# Varying an antibody Fv against a bacterial four-helix bundle

The starting design is an antibody Fv: VH: QVQLQESGPGLVKPSQTLSLTCSFSGFSLSTPGMGVGWIRQPSGKGLEWLAHIYLNDNKYYNPSLKSRLTISKDTSKNQVSLKITSVTAADTAVYFCARILVQTRTLDSWGQGTLVTVSS VL: DIQMTQSTSSLSASVGDRVTITCRASQSIDYLLNWYQQKPGKAVKLLIYWADNLESGVPSRFSGSGSGTDYTLTISSLQQEDFATYFCQQIFTNYWTFGQGTKLEIK

Its target is a bacterial four-helix bundle protein: MVYKFEKLEVWQKALDYADRIHEVADVLPSHEKYGLRSQITRAANSVALNIAEGSTSQSDDEQARFLGMAIRSLVETIACLHLIKRREYLSDPESLRDAYRASRPLFAQLQAFRSSLTGSDDSSVKEEQGLYDAEGDVPF

Predicted starting complex, target first:
Amino acid sequence: MVYKFEKLEVWQKALDYADRIHEVADVLPSHEKYGLRSQITRAANSVALNIAEGSTSQSDDEQARFLGMAIRSLVETIACLHLIKRREYLSDPESLRDAYRASRPLFAQLQAFRSSLTGSDDSSVKEEQGLYDAEGDVPF
Amino acid sequence: QVQLQESGPGLVKPSQTLSLTCSFSGFSLSTPGMGVGWIRQPSGKGLEWLAHIYLNDNKYYNPSLKSRLTISKDTSKNQVSLKITSVTAADTAVYFCARILVQTRTLDSWGQGTLVTVSS
Amino acid sequence: DIQMTQSTSSLSASVGDRVTITCRASQSIDYLLNWYQQKPGKAVKLLIYWADNLESGVPSRFSGSGSGTDYTLTISSLQQEDFATYFCQQIFTNYWTFGQGTKLEIK
Repeated sequence: MVYKFEKLEVWQKALDYADRIHEVADVLPSHEKYGLRSQITRAANSVALNIAEGSTSQSDDEQARFLGMAIRSLVETIACLHLIKRREYLSDPESLRDAYRASRPLFAQLQAFRSSLTGSDDSSVKEEQGLYDAEGDVPF
Repeated sequence: QVQLQESGPGLVKPSQTLSLTCSFSGFSLSTPGMGVGWIRQPSGKGLEWLAHIYLNDNKYYNPSLKSRLTISKDTSKNQVSLKITSVTAADTAVYFCARILVQTRTLDSWGQGTLVTVSS
Repeated sequence: DIQMTQSTSSLSASVGDRVTITCRASQSIDYLLNWYQQKPGKAVKLLIYWADNLESGVPSRFSGSGSGTDYTLTISSLQQEDFATYFCQQIFTNYWTFGQGTKLEIK
């Protein structure tokens, strides 16, 4: 017997993403303990928690709101990855790149789920994907 | 166990309206997070998505056919219907319905299909 | 519209071969791609969703990969029951398009 959210594929992907973020956070310097480390881990956890909370919703609009909050938390982690890269805290930035790569399908999946619940039109659906075409997978 | 079955006229004359019905069991139109879609396949050709309806009544149509298509649901009968107006020989195909899972946008259970021939 | 191209319409192979079927999108679709199997007289079957997730009940010899515009379905050791037509489908928007299909035949 499992709760409904435990069977959601996007929730399982969010847990995997949070694990990658925690690996990055674990190697940050101690002066970031209450700064970037705290901020990125809280945001990463919030992705999964918002998906789980939204799964109890009785309406599609309410679930879409929680998916929107999950997406905003994911974007916050991506911004934190950029801040971490610019501070050069990691001698080998591959874990940052791995986390960024994992964020892409998770973002797309959350947006696709949310947009199906809200019933957006063609232009709104494309705009809600929130991604630009780019040549590379990772900007750093 | 999820099952879907298509029913249709078999033969339709050009310029008429083709009406198709998908009857299903093992899930309900009142259950959130699901939908039903229509896909067709002309003989020897590929699959073409026509339309789908999510159970929250959000509807999507293939843009190349949009003016000719109408999808609707009947919750009390566990049925989803598709109408195609002004048919031509190009609409001759096997027509499938399939269940959609909203979370994954997957067609996870398909009917066996029903052949519709458009002929004078 | 997002066009999906399966450049090979027919592919011949022997039992035990490793087979790769390709699918290219006209724009980046960020892993939002499914694979389906069609056999005569059988219902169409979902194999892979979100590019690389194996559907429950599908044998582990099937796998998916790819990113951006280029995606592949791989069968690691072809079995007799795998001779079928395979279709990719983009789900990046709610306006879905399929590739034209790749028919896998006995060599």

Nothing here is measured in a lab: structures are computed, and each effect is judged from the predicted interface. Binder residues carry H: (heavy) or L: (light), target residues have no prefix, and numbering is sequential along each chain.

In CDR-H3, H:Q103 lies against L8 and F113 and hydrogen-bonds to the E9 backbone, while H:R105 bonds to S115, S116 and the A112 backbone. CDR-H2 reaches D60 and S116. On the light chain, L:D30 forms a salt bridge with R104, and L:W50 covers E9, V10, K13 and Q109.

## Step 1: N to T at position L:53

In predicted binding, is this CDR-L2 variant an improvement or a regression?

Result: An improvement, and it becomes the baseline.

Both side chains hydrogen-bond to K13, so the local contacts do not explain the gain. Elsewhere, H:Q103 picks up packing against V10.

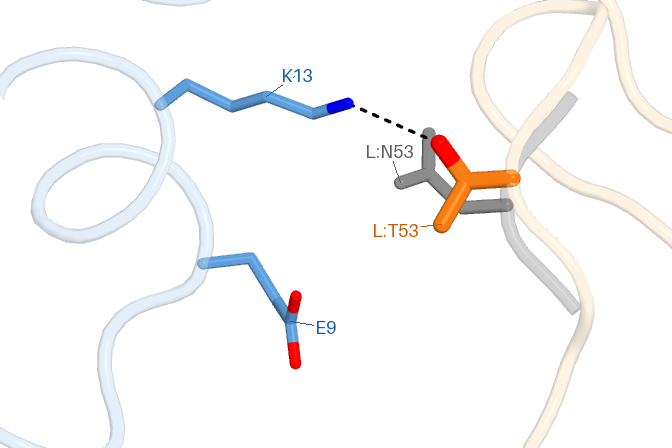
N to T at position L:53, with the old side chain gray, the new one orange, and target residues E9 and K13 blue. These views use one predicted model apiece and draw its polar contacts as dashes; a bond that most other predictions lack is treated as absent in the text.

## Step 2: R to N at position H:105

With asparagine here, would you expect a stronger or weaker binder?

Result: Much weaker, by prediction. The baseline stays.

Arginine spans A112, S115 and S116, whereas the variant cannot be placed reliably. Asparagine is polar too, but probably too short to reach those partners.

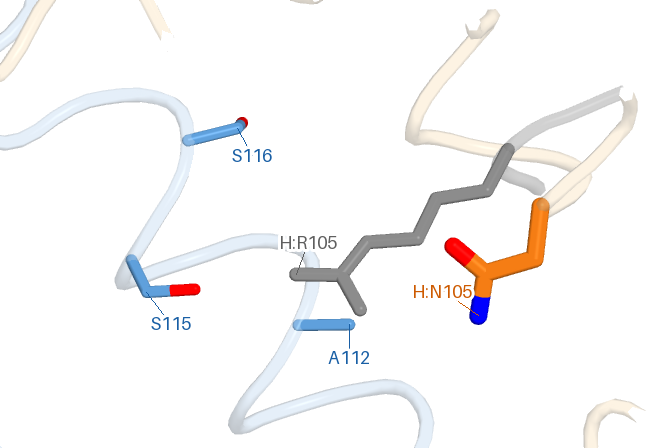
R to N at position H:105, with target residues A112, S115 and S116.

## Step 3: Q to Y at position H:103

Which way does predicted affinity move with tyrosine here?

Result: Sharply downward, so glutamine stays.

In the baseline, glutamine fits among L8, E9, V10 and F113, bonding to the E9 and V10 backbones. The variant docks differently, its tyrosine touching K4 and T56 and bonding to the K4 backbone. The ring may not fit the original site.

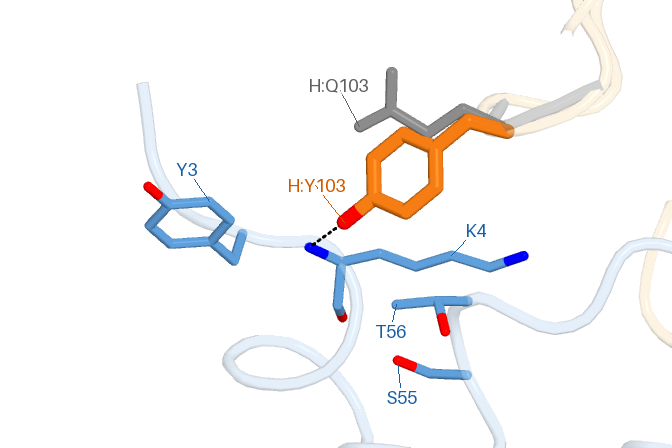
Q to Y at position H:103, with the old binder laid onto the new pose near target residues K4 and T56.

## Step 4: N to Y at position L:94

Does this CDR-L3 mutation improve modelled binding or set it back?

Result: It is a large setback and is dropped.

Asparagine only grazes S115 and S116 in the baseline, yet with tyrosine no dependable pose emerges. Perhaps there is too little room for a large, rigid ring.

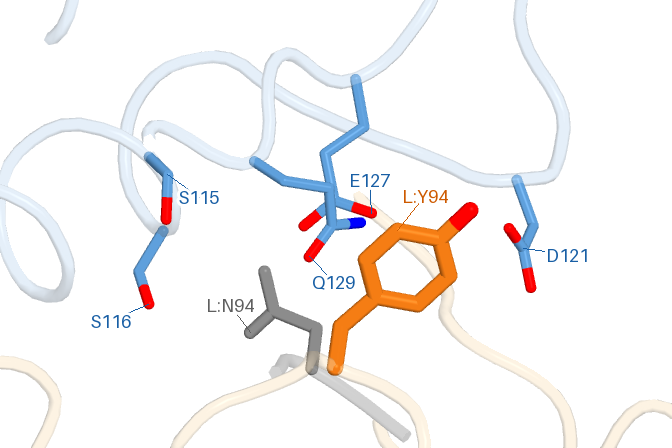
N to Y at position L:94, laid onto the earlier pose near target residues S115, S116 and D121.

## Step 5: Y to W at position L:31

Would a larger ring in CDR-L1 make a stronger or weaker binder?

Result: Neither; the prediction is comparable, and the baseline stays.

Tyrosine rests on P105, and tryptophan covers R104 as well. Meanwhile, the bond from L:T53 to K13 is lost. The wider packing brings no net benefit.

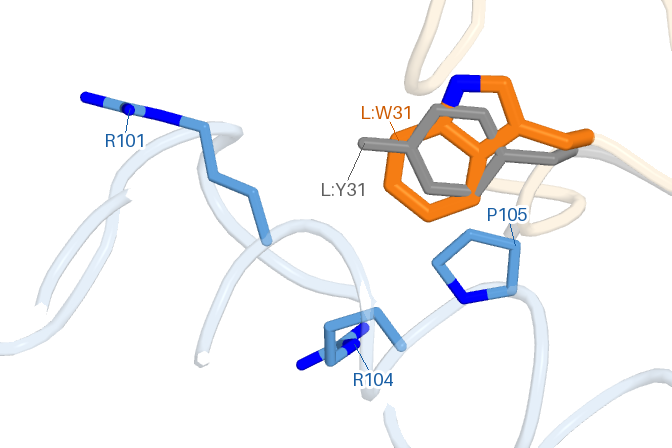
Y to W at position L:31, with target residues R101, R104 and P105.

## Step 6: N to L at position L:94

Where does predicted affinity go with leucine here?

Result: It stays about level, and asparagine remains.

Leucine brushes S115 and S116, as asparagine does, along with S120 and D122. L:L32 trades Q109 for A112, and H:N58 loses its bond to the S116 backbone. Since a nonpolar residue is tolerated, tyrosine's problem is probably size or shape.

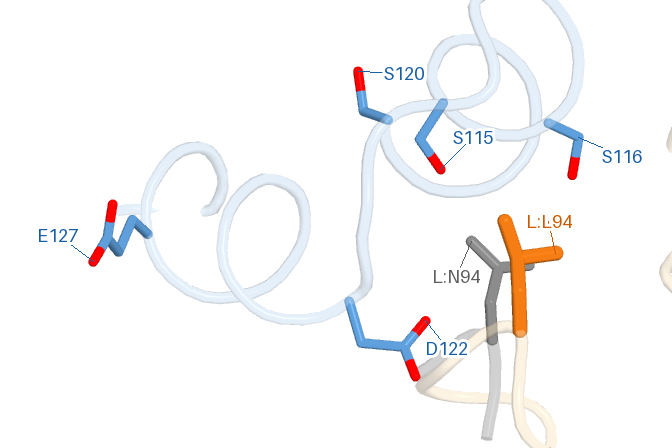
N to L at position L:94, with target residues S115, S116, S120 and D122.

## Step 7: Y to K at position L:95

Is lysine in CDR-L3 an improvement or a regression in computed binding?

Result: Neither; it performs on par and is not kept.

Neither side chain holds a lasting contact with the target, which may explain the tolerance. Elsewhere, L:D30 gains a hydrogen bond to Y132, while L:L32 leaves Q109 and L:T53 loses its K13 bond.

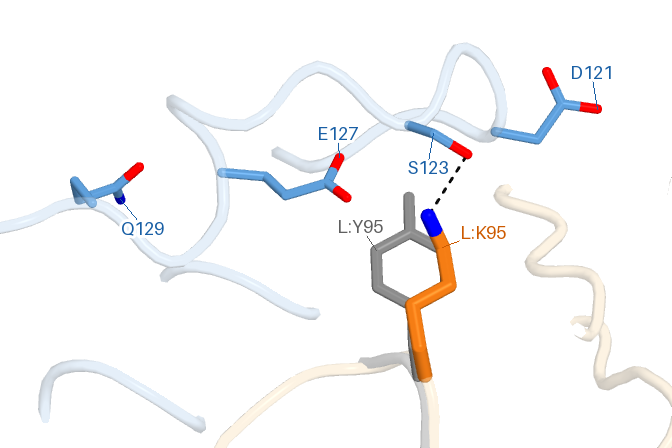
Y to K at position L:95, with target residues D121, S123, E127 and Q129.

## Step 8: R to Y at position H:105

Would you call the binder stronger or weaker with tyrosine replacing this arginine?

Result: Far weaker in the prediction, so arginine stays.

Again the model finds no convincing placement. Bulk alone seems unable to replace a long, flexible, charged side chain that donates hydrogen bonds to A112, S115 and S116.

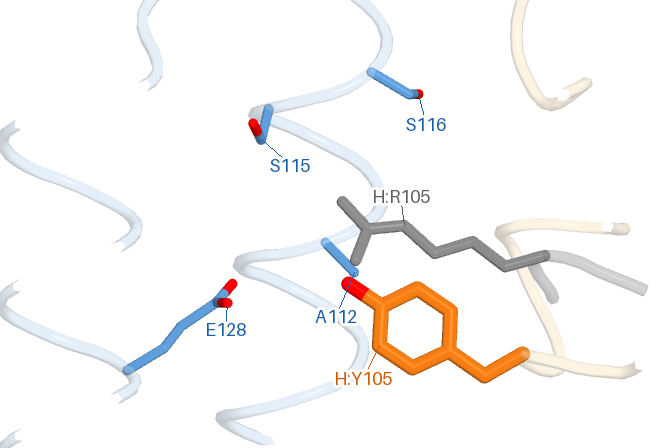
R to Y at position H:105, with target residues A112, S115, S116 and E128.

## Step 9: Q to I at position H:103

In which direction does isoleucine move the expected affinity?

Result: Steeply downward. The baseline holds.

The variant's pose is uncertain. Isoleucine might seem to suit L8 and F113, but it branches near the main chain and cannot make glutamine's bonds to the E9 and V10 backbones. Either feature could be responsible.

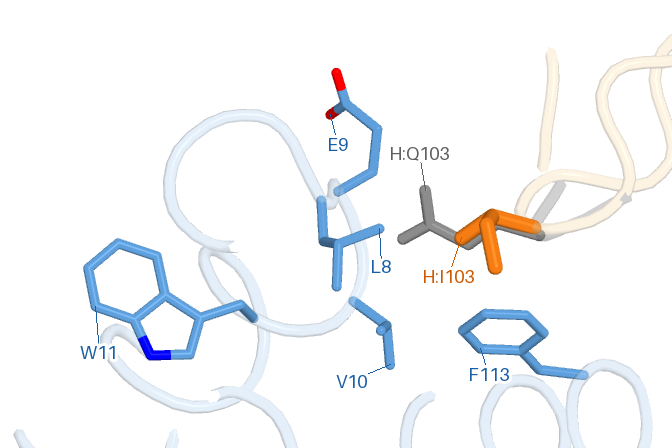
Q to I at position H:103, laid onto the earlier pose near target residues L8, E9, V10 and F113.

## Step 10: L to Y at position H:55

For predicted binding, is this CDR-H2 mutation a gain or a loss?

Result: A gain, and it joins the baseline.

Leucine has no consistent partner, while tyrosine packs against D60 and hydrogen-bonds to it. A hydroxyl suits an acidic partner, and this contact plausibly outweighs two losses: H:V102 packing against F113, and the L:T53 bond to K13.

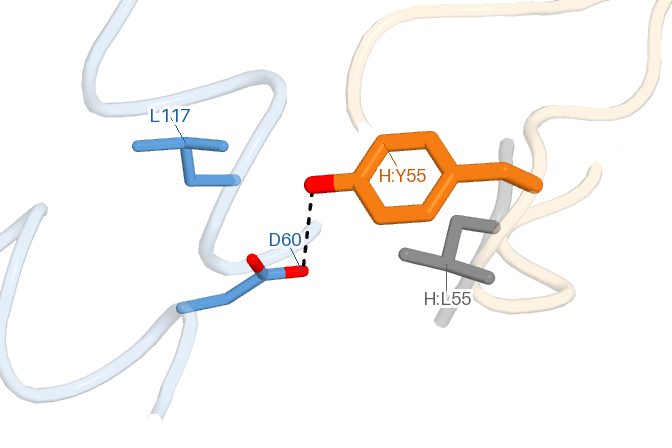
L to Y at position H:55, with target residues D60 and L117.

## Step 11: Y to K at position L:49

Would a positive charge at this framework position strengthen or weaken binding?

Result: Neither; modelled binding is comparable, and tyrosine stays.

Both residues lie against E9, with lysine replacing a hydrogen bond by a salt bridge. L:T53 regains K13, but L:E55 now sits close to E9, and repulsion between these acids may offset the gains.

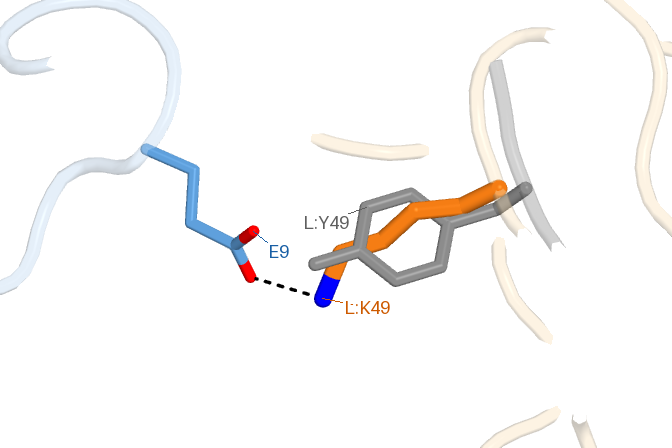
Y to K at position L:49, with target residue E9.

## Step 12: Q to D at position H:103

Which way does aspartate shift the predicted affinity?

Result: Downward, so it is not carried forward.

Aspartate keeps the packing against L8 and F113 but loses E9 and V10, although L:T53 recovers its K13 bond. Shorter and lacking an amide donor, it probably cannot engage that backbone as glutamine does.

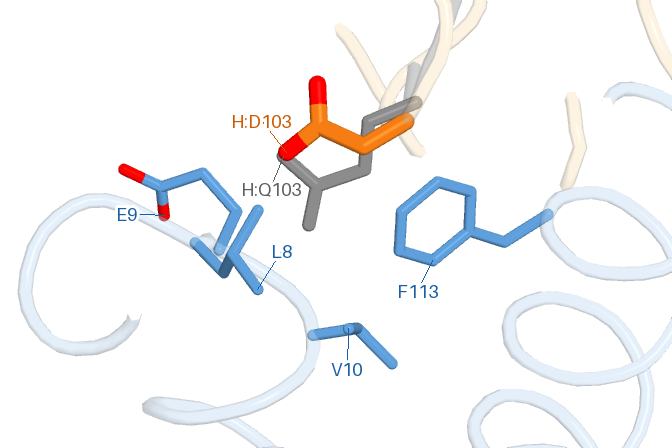
Q to D at position H:103, with target residues L8, E9, V10 and F113.

## Step 13: Y to G at position L:31

Is removing this side chain an improvement or a regression in modelled binding?

Result: An improvement, and glycine enters the baseline.

Tyrosine by now lies against R104 and P105. Glycine makes no stable contact, but neighbouring L:D30 gains packing against R104. Removing the ring may let that charged pair settle together, a freedom tryptophan would not offer.

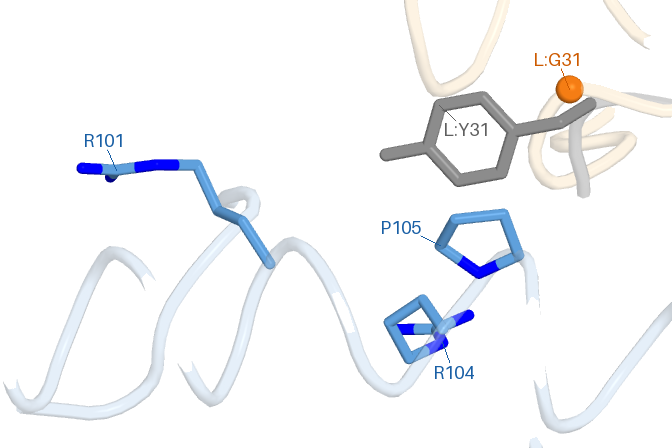
Y to G at position L:31, with target residues R101, R104 and P105.

## Step 14: T to N at position L:53

If asparagine returns, is the binder stronger or weaker?

Result: Neither; it is predicted to be comparable, and threonine stays.

Threonine now only skims K13, and asparagine restores the hydrogen bond without a clear benefit. Threonine's earlier advantage may depend on the surrounding design.

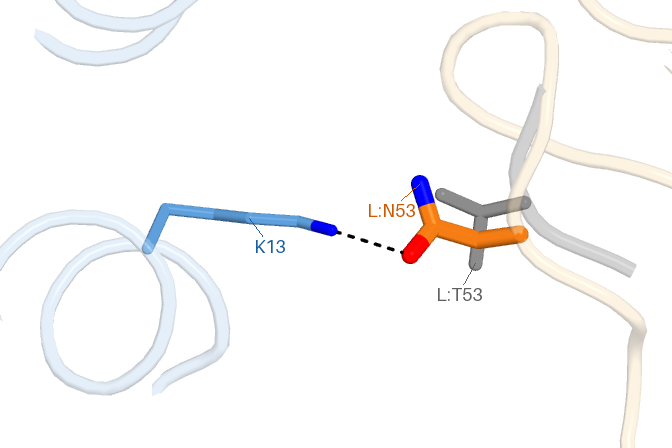
T to N at position L:53, with target residue K13.

## What this target wants

The best design carries L:T53, H:Y55 and L:G31, and ranks far above the start with a confidently predicted interface: VH: QVQLQESGPGLVKPSQTLSLTCSFSGFSLSTPGMGVGWIRQPSGKGLEWLAHIYYNDNKYYNPSLKSRLTISKDTSKNQVSLKITSVTAADTAVYFCARILVQTRTLDSWGQGTLVTVSS VL: DIQMTQSTSSLSASVGDRVTITCRASQSIDGLLNWYQQKPGKAVKLLIYWADTLESGVPSRFSGSGSGTDYTLTISSLQQEDFATYFCQQIFTNYWTFGQGTKLEIK

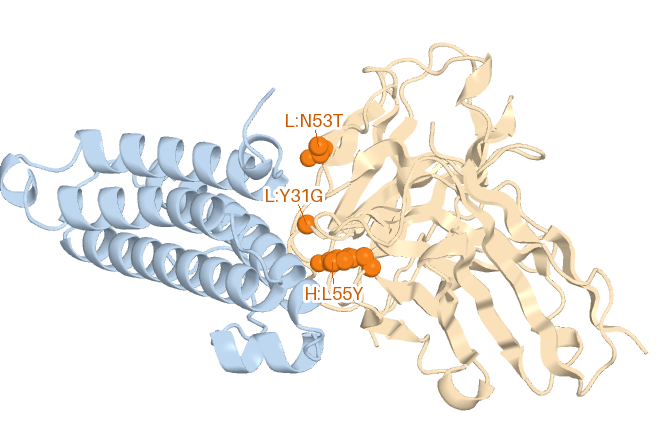
The final complex, with the target pale blue, the binder pale orange, and side chains that differ from the start as orange spheres.

The predictions favor two long hydrogen-bonding side chains in CDR-H3: glutamine at H:103 for the E9 and V10 backbones, and arginine at H:105 for A112, S115 and S116. They also favor tyrosine at H:55 facing D60, and glycine at L:31 beside the salt bridge from L:D30 to R104. L:W50 supplies broad aromatic packing, though no mutation tests it.

Positions L:49 and L:95 tolerate lysine, and L:53 ultimately accepts either threonine or asparagine. The predictions argue against tyrosine at L:94, where asparagine or leucine serves, and against giving either CDR-H3 anchor a shorter or aromatic side chain.